# Fitting a nanobody to a HicB family protein

The surface this nanobody covers on its target, a HicB family protein from Peribacillus deserti, has two main parts. One is a set of strands where aromatic rings lie among charged side chains. The other is a helix offering nonpolar surface alongside an aspartate.

All structures and outcomes here are computational, predicted by a model rather than measured in an experiment.

Target sequence: MGGEQMPFYQFYALVEPREDAFFVKFPDIKSCFAEGKTRTEAVTLAEDTLGAYLSFCEDERTEIPEPSSESDIEVIQGTSLVQVQVNTDQYKGRTP

Starting nanobody: QVQLQESGGGLVQPGGSLRLSCAASGSQIYDFEFGWYRQDPGKGRELVALINPFFVRRYAGSVKGRFTISRDNAKNTVYLEMSSLKPEDTAVYYCNAKRLTSSGTLEDFWGQGTQVTVSS

Predicted complex (target, then binder):
């Protein structure tokens, strides 16, 4: 089936432990970040934020940043890198 | 720097409604994520609701369908509309504002809280 398109994206996120929480941010997308009490919760919330943002970009035809490669991202001590994958079809119908 | 002031708390009967406001000063709010958190004495803070700069909203399961977060960037104010209030909603409610700077540093601001009491 020529022309069929899968709206899948992958972006790296940085996970920063904090006193009573985990903070997750995307080096390529400053407006996308999340915080949760556990690492898993924080990453899940970050995934949802990324999906909503990218779905909004698709709907508005706004340019989506090109994801950085792992080697282009500075990881400081105490943080970790995780790749976050989203399917923007799952976020359609959400409004900003 | 950025300062947050909550208002609109008070005493209300079960099933009642309240509207909390969080007025920000010291910066425009268009690029902040805002949250409402609540805390009982001797317990940790619980997330209630979030709204990001793109108006994407999130709610704790315990308040979903009853509470609505909104923002008015022109008035530098964020709101929490609370309906169908229950005694377990009794808490101090805090406004939180988070933003990443261009260098990737987290700015994280808190208000001083407003008391909500749901009681007969």
């Amino acid at each position: 089936m020529g022309g069929e398109q899968m709206p899948f994206y992958q972006f790296y996120a940085l996970v920063e432990p904090r006193e009573d929480a985990f903070f997750v941010k995307f080096p390529d997308i400053k407006s996308c970040f999340a915080e949760g009490k556990t690492r898993t919760e924080a990453v899940t919330l970050a995934e949802d934020t990324l999906g909503a943002y990218l779905s909004f970009c698709e709907d508005e035809r706004t340019e989506i940043p090109e994801p950085s490669s792992e080697s282009d991202i500075e990881v400081i001590q105490g943080t970790s890198l995780v790749q976050v994958q989203v399917n923007t079809d799952q976020y359609k119908g959400r409004t900003p | 720097q950025v300062q947050l002031q909550e208002s609109g708390g008070g005493l209300v009967q079960p099933g009642g409604s309240l509207r909390l406001s969080c007025a920000a000063s010291g910066s425009q709010i268009y690029d902040f994520e805002f949250g409402w958190y609540r805390q009982d004495p001797g317990k940790g803070r619980e997330l209630v609701a979030l709204i990001n700069p793109f108006f994407v909203r999130r709610y704790a399961g315990s308040v979903k369908g009853r509470f609505t977060i909104s923002r008015d960037n022109a008035k530098n104010t964020v709101y929490l509309e609370m309906s169908s209030l229950k005694p377990e909603d009794t808490a101090v409610y805090y406004c939180n504002a988070k933003r990443l700077t261009s260098s990737g540093t987290l700015e994280d601001f808190w208000g001083q809280g407003t008391q909500v009491t749901v009681s007969s």

Residues are numbered sequentially along each chain, not by an antibody scheme. Of the binder's three recognition loops, CDR2 lies along the target helix from L45 to F56, CDR3 covers target strand residues F23, K25, F33 and E35, and CDR1 also touches target F33.

Each mutant is built on, and compared with, the best design so far, called the baseline.

## 1. F54Y, F55Y, S102D

In CDR2, F54 rests against target S31, Y53 and F56, while F55 grazes target P96. In CDR3, S102 just reaches target K30.

The mutant scores about level with the baseline and is not kept. Y54 hydrogen-bonds to target S31 and Y55 settles against target P96. Such gains may only repay the cost of taking hydroxyl groups out of water.

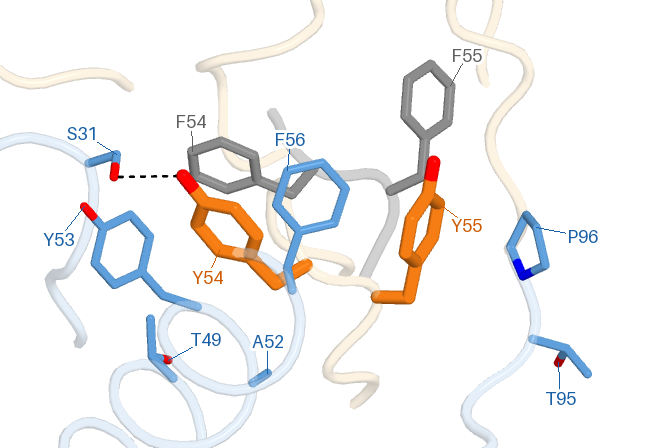
F54Y and F55Y near target S31, Y53, F56 and P96, with old side chains gray, new ones orange and target residues blue. Dashes in these pictures mark polar contacts in a single prediction; the text goes by what most predictions agree on, which may be fewer bonds.

## 2. F54Y, L100E, L106W

F54 sits on the target helix. In CDR3, L100 covers target F23, K25 and F33, and L106 meets target F23.

Predicted binding is far weaker, so the baseline stays. The model cannot place this mutant reliably. A carboxylate between aromatic rings is a plausible liability, though the bulky tryptophan could also contribute.

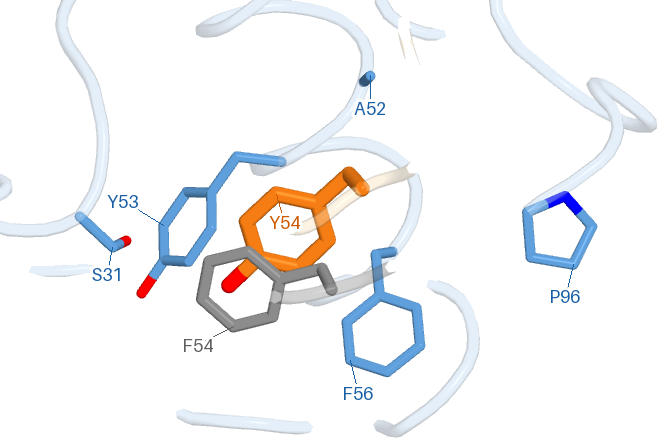
F54Y beside target S31, A52, Y53 and F56.

## 3. F54L, F55W, S102T

F54 contacts target S31, Y53 and F56, whereas F55 and S102 only skim target P96 and K30, respectively.

The ranking hardly moves, and nothing is carried forward. L54 retains both aromatic partners, while W55 and T102 remain peripheral. An aliphatic side chain apparently can cover this part of the helix too.

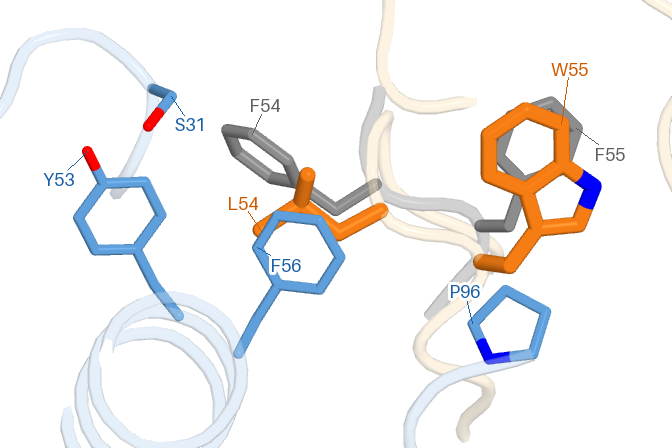
F54L and F55W with target S31, Y53, F56 and P96.

## 4. S102D

This single mutation puts a negative charge on CDR3, where S102 has only marginal contact with target K30.

Predicted binding is essentially unchanged, as is the baseline. D102 forms no salt bridge with the lysine. Nearby opposite charges probably offer little unless the loop holds them together.

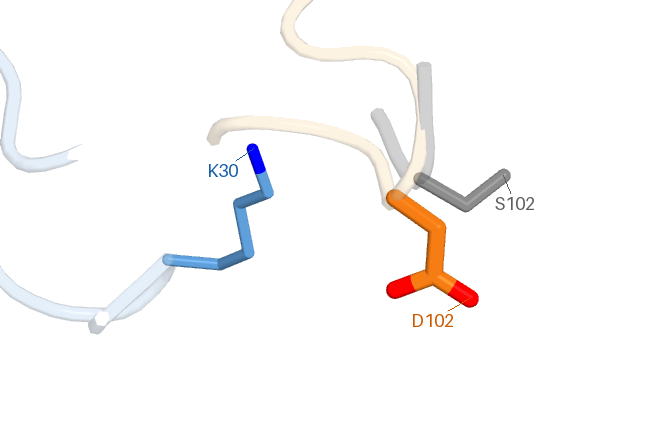
S102D near target K30.

## 5. F55W, K98F, R99Y

In CDR3, K98 lies against target F33 and forms a salt bridge with target E35. R99 brushes the same ring, and F55 brushes target P96.

This mutant ranks far lower and is dropped, with no dependable pose to inspect. Phenylalanine cannot pair with glutamate, so losing the K98 charge is a reasonable suspect among the three changes.

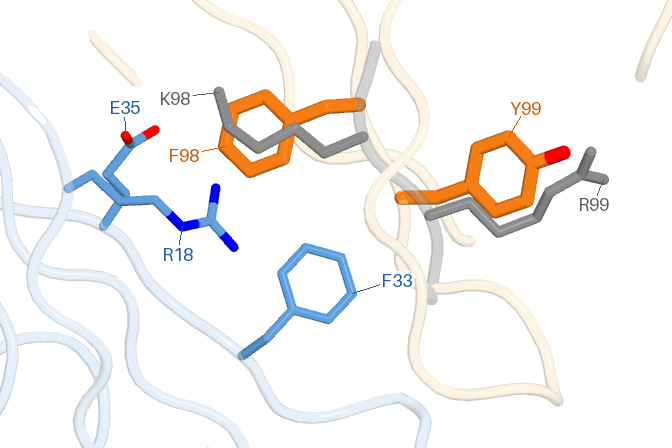
K98F and R99Y with target R18, F33 and E35.

## 6. V56L, T101W, L106V

V56 in CDR2 touches target A52. In CDR3, T101 lies at the fringe of target K30, and L106 leans on target F23.

The modelled interaction gets weaker, and the baseline holds. The pose is uncertain. Shortening residue 106 might uncover the target ring, but either enlarged side chain could also fit poorly.

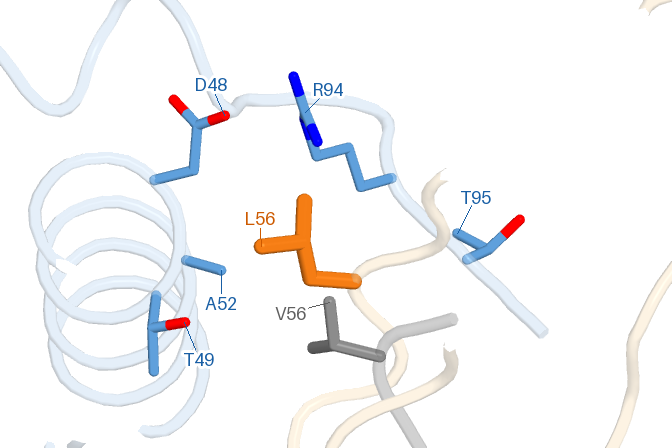
V56L near target D48, T49 and A52.

## 7. D108N

D108 in CDR3 sits close to another negative charge, target E35. Asparagine keeps roughly the same shape without the charge.

The mutation is expected to hurt and is left behind. No trustworthy pose emerges to explain why. The result suggests that the aspartate contributes something that outweighs the apparent repulsion.

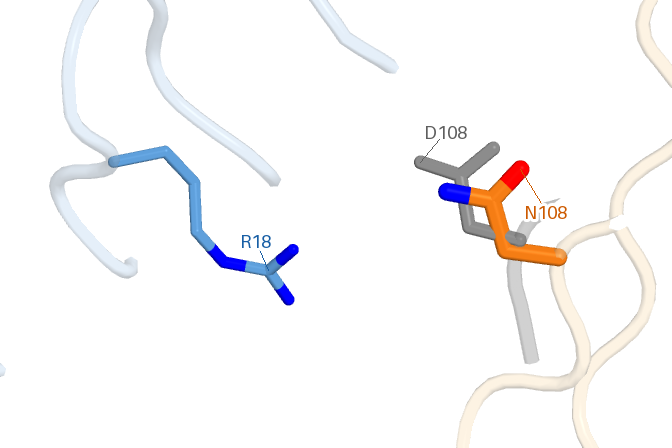
D108N near target R18.

## 8. F55R, R57W, L106A

The CDR2 residues F55 and R57 make only glancing contact with target P96, while L106 rests on target F23.

The mutant scores far below the baseline and is discarded. Its placement is unresolved. Alanine lacks most of leucine's nonpolar surface, which may matter, although the CDR2 mutations cannot be cleared.

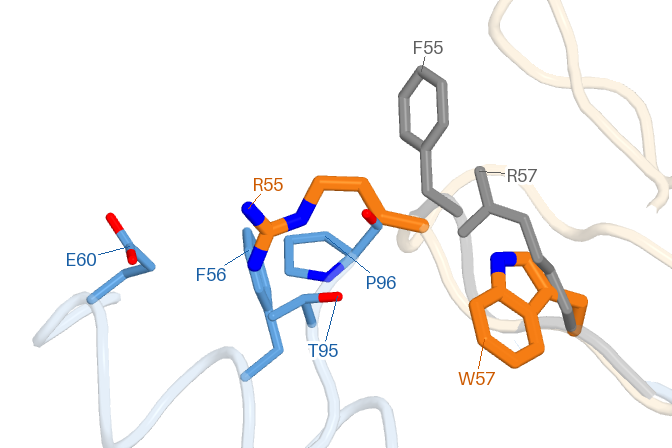
F55R and R57W overlaid on the baseline pose, near target F56, E60, T95 and P96.

## 9. F54V, K98R, D108P

F54 covers target S31, Y53 and F56. K98 touches target F33 and pairs with target E35, which D108 also approaches.

Much weaker binding is predicted, without a reliable structure, and the baseline stands. Valine offers less surface, arginine changes the geometry of the charge, and proline removes an acid while constraining the backbone. Any of these could be responsible.

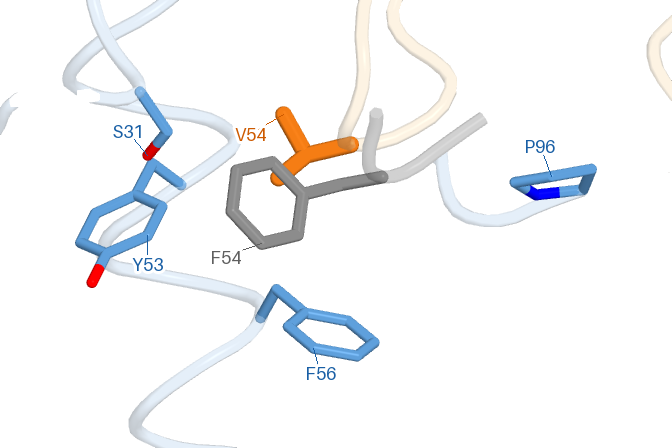
F54V beside target S31, Y53 and F56.

## 10. F54I

The ring of F54, lying against target S31, Y53 and F56, gives way to a branched aliphatic side chain.

This mutant ranks far higher and becomes the baseline. I54 keeps target Y53 and F56 but leaves S31. Elsewhere, L100 gains target K30 and V56 loses target A52. Isoleucine may fit the helix more comfortably in this setting, but the contacts do not explain so large an effect.

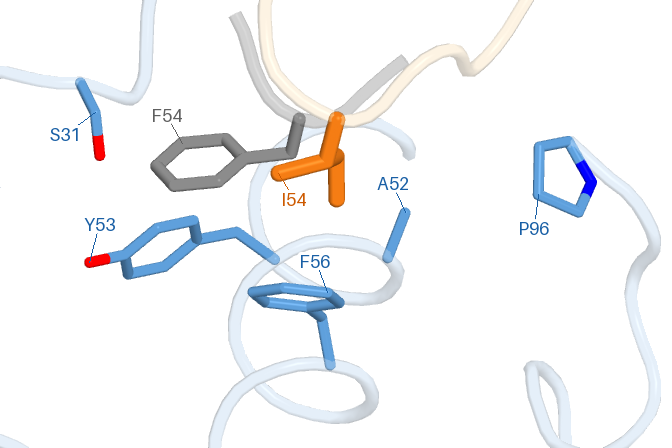
F54I with target S31, A52, Y53 and F56.

## 11. R58H, R99N, L106V

In the new baseline, R58 of CDR2 lies along target L45 and hydrogen-bonds to its backbone and to target T49. R99 grazes target F33, and L106 contacts target F23.

The modelled interaction becomes much weaker, so these mutations are dropped. With the pose in doubt, one can only infer that histidine may lack arginine's reach, or valine leucine's.

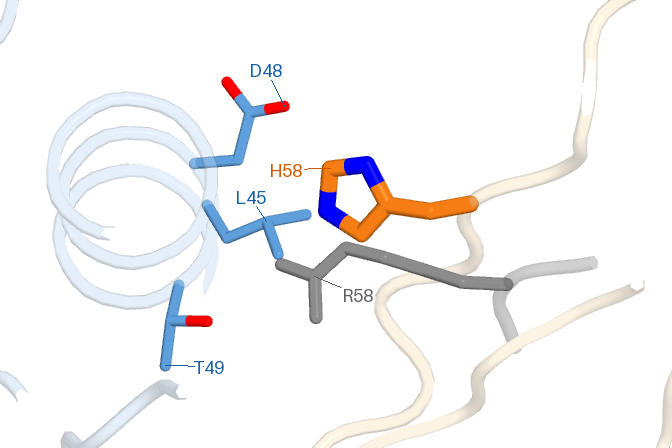
R58H near target L45, D48 and T49.

## 12. E33Q, F55Y, K98Q

Binder E33, in CDR1, shares target F33 with K98, which also pairs with target E35 and sits near target R18. F55 skims target P96.

The combination is expected to hurt greatly and is not adopted. Both glutamines still touch target F33, and Y55 meets target P96. However, the bridge to target E35 disappears, as does one this baseline makes between D108 and target R18. Disruption of that charge network is the likely cause.

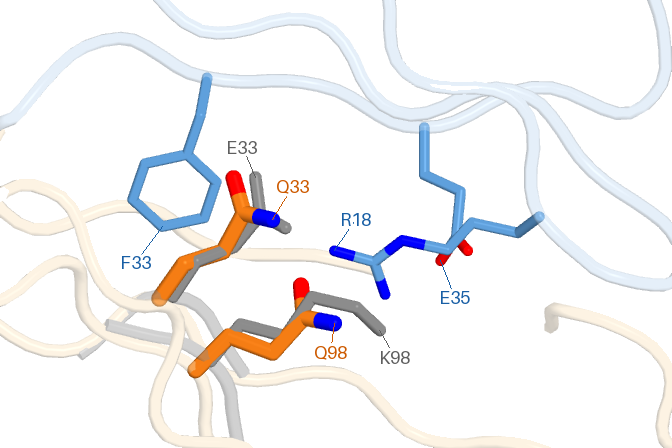
K98Q and E33Q with target R18, F33 and E35.

## 13. F55Y, G104F, D108E

F55 scarcely reaches target P96. In CDR3, G104 makes a backbone hydrogen bond to target K25, and D108 pairs with target R18.

The mutant is predicted to bind more tightly, and all three mutations join the baseline. F104 preserves the hydrogen bond while laying its ring against target L14, K25, F26 and P27. Y55 rests on target P96, and E108 keeps the salt bridge despite nearby target E35. Covering surface that glycine leaves bare is an appealing explanation, though its share is not isolated.

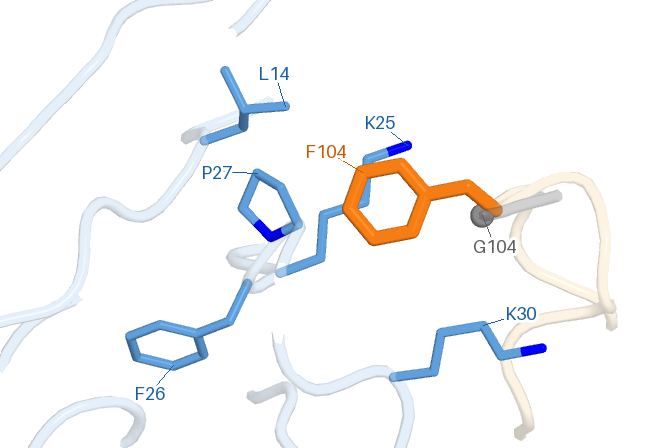
G104F among target L14, K25, F26, P27 and K30.

## 14. V56I

Binder V56 touches A52 on the target helix, and isoleucine adds one carbon.

The mutant ranks alongside the baseline, so valine stays. I56 meets the same alanine and gains no partner, suggesting that the extra carbon is tolerated but has little to do.

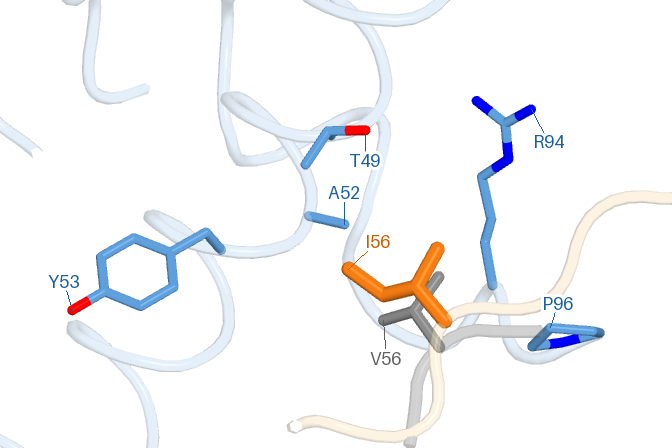
V56I near target T49, A52 and Y53.

## 15. R58K, S102T, L106I

R58 now lies on target L45 and pairs with target D48. S102 brushes target K30, and L106 contacts target R18 and F23.

These conservative mutations score far below the baseline and are rejected. K58 keeps the salt bridge but approaches positively charged target R94. T102 makes a backbone hydrogen bond to target K30, and I106 retains both partners. Repulsion or altered shape may contribute, but the largely preserved contacts leave the size of the drop unexplained.

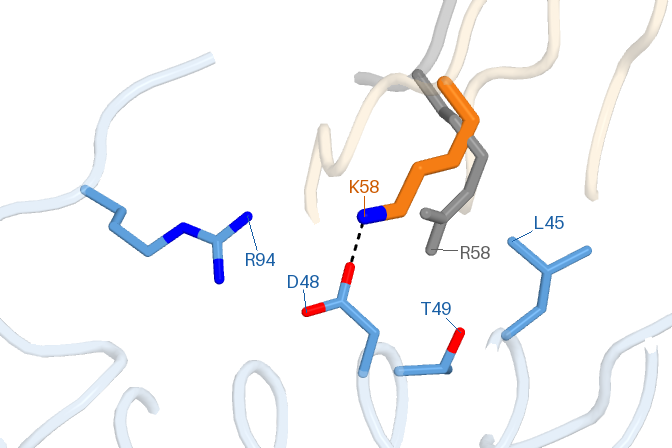
R58K with target L45, D48, T49 and R94.

## 16. Y55F, R99K, F104D

Y55 rests on target P96, R99 grazes target F33, and F104 covers target L14, K25, F26 and P27.

Predicted binding weakens sharply, leaving the baseline in place. D104 keeps its contacts with target K25 and forms a salt bridge with target K30, but gives up the rest of the patch. F55 has no stable partner, and K99 stays peripheral. The new charge pair probably cannot make up for the lost packing.

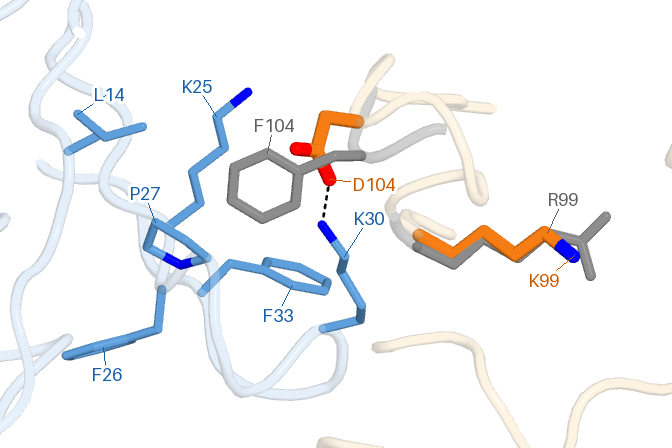
F104D and R99K with target L14, K25, P27, K30 and F33.

## 17. I54V, R58F, L106M

I54 touches target Y53 and F56, R58 engages target L45 and D48, and L106 meets target R18 and F23.

The mutant ranks much lower and is set aside. V54 trades target F56 for A52, F58 keeps target L45 without the salt bridge, and M106 holds the same partners. The missing charge pair is a likely cost, perhaps compounded by the smaller residue 54.

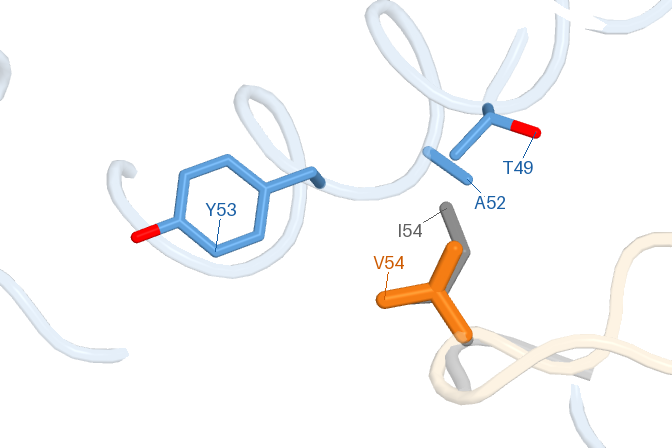
I54V near target T49, A52 and Y53, with the baseline binder overlaid on the mutant's pose.

## 18. E33Q, I54F, S102D

Binder E33 lies against target F33, I54 contacts target Y53 and F56, and S102 barely reaches target K30.

The modelled interaction gets much stronger, making this the baseline. Q33 keeps its contact, F54 spreads across target S31, T49, A52, Y53 and F56, and D102 now forms a salt bridge with target K30. Nearby, binder L50 meets target L45, and binder N52 hydrogen-bonds to target T49.

Earlier, S102D alone makes no difference and isoleucine outranks phenylalanine. Their effects may depend on the surrounding sequence, or E33Q may contribute by removing a charge near target E35. This mutant cannot separate those possibilities.

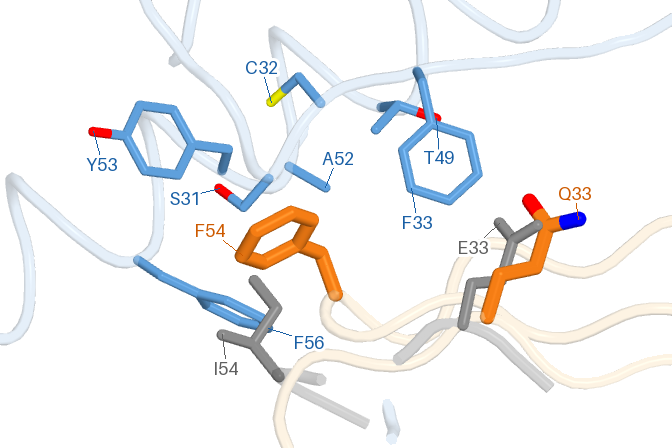
I54F and E33Q with target S31, F33, T49, A52, Y53 and F56.

## 19. R57D, R58T, L100D

R57 hydrogen-bonds to the backbone of target P96, R58 engages target L45 and D48, and L100 spans target F23 and F33.

This mutant is predicted to bind far more weakly and is not kept. D57 loses steady contact, and T58 retains only target L45. D100 pairs with target K25 and still touches F33, but leaves F23. One new salt bridge seems poor compensation for losses on both helix and strands.

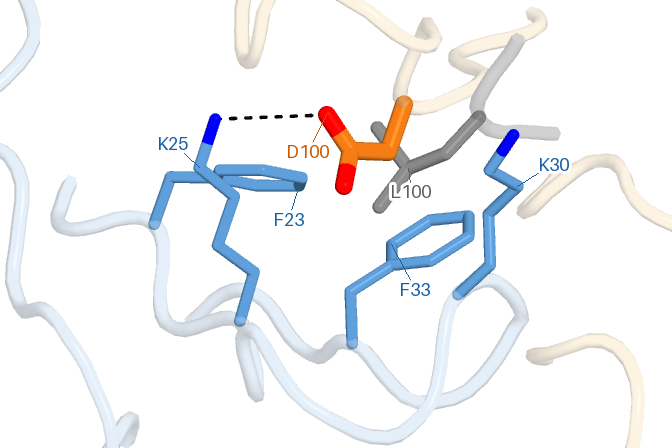
L100D among target F23, K25, K30 and F33.

## The resulting design

The best design overall is mutant 18, which ranks far above the starting nanobody and has a confidently modelled interface. It carries E33Q, F55Y, S102D, G104F and D108E, with position 54 back at phenylalanine.

Final nanobody: QVQLQESGGGLVQPGGSLRLSCAASGSQIYDFQFGWYRQDPGKGRELVALINPFYVRRYAGSVKGRFTISRDNAKNTVYLEMSSLKPEDTAVYYCNAKRLTDSFTLEEFWGQGTQVTVSS

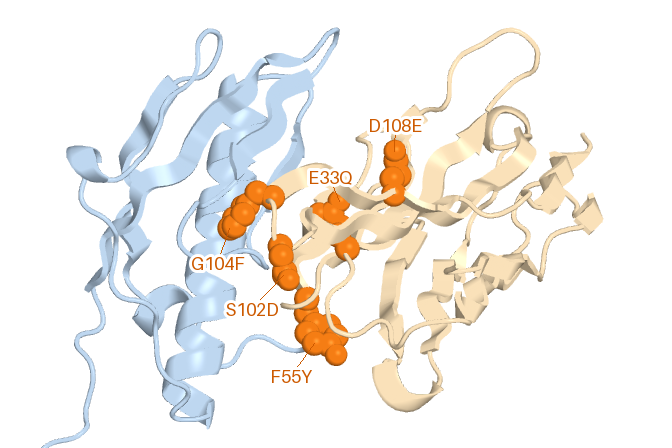
The final complex, with the target pale blue, the binder pale orange and side chains that differ from the start as orange spheres.

## What this target wants from a binder

Along the helix, the predictions favor a substantial hydrophobic side chain at binder position 54, either phenylalanine or isoleucine depending on context. They also favor arginine at 58, which can lie on target L45 while pairing with D48. Binder L50, N52 and V56 add helix contacts, while Y55 and R57 reach target P96.

Across the strands, they favor lysine at binder position 98 for target E35, with leucines at 100 and 106 covering the aromatic patch of target F23 and F33. Binder Q33 borders that patch. At the neighboring target loop, the preferred design places F104 against P27 and D102 opposite K30, while keeping the backbone hydrogen bond from 104 to target K25. An acid is favored at binder position 108, plausibly because target R18 is within reach.

The predictions argue against neutralizing 108, replacing K98 or R58, shrinking 54 to valine, shortening 106, or putting acids at 100 or 104. Only the first of these warnings rests on a single mutation, and the others are inferred from combinations. Overall, the favored designs preserve nonpolar coverage and add charge pairs where no packing has to be surrendered for them.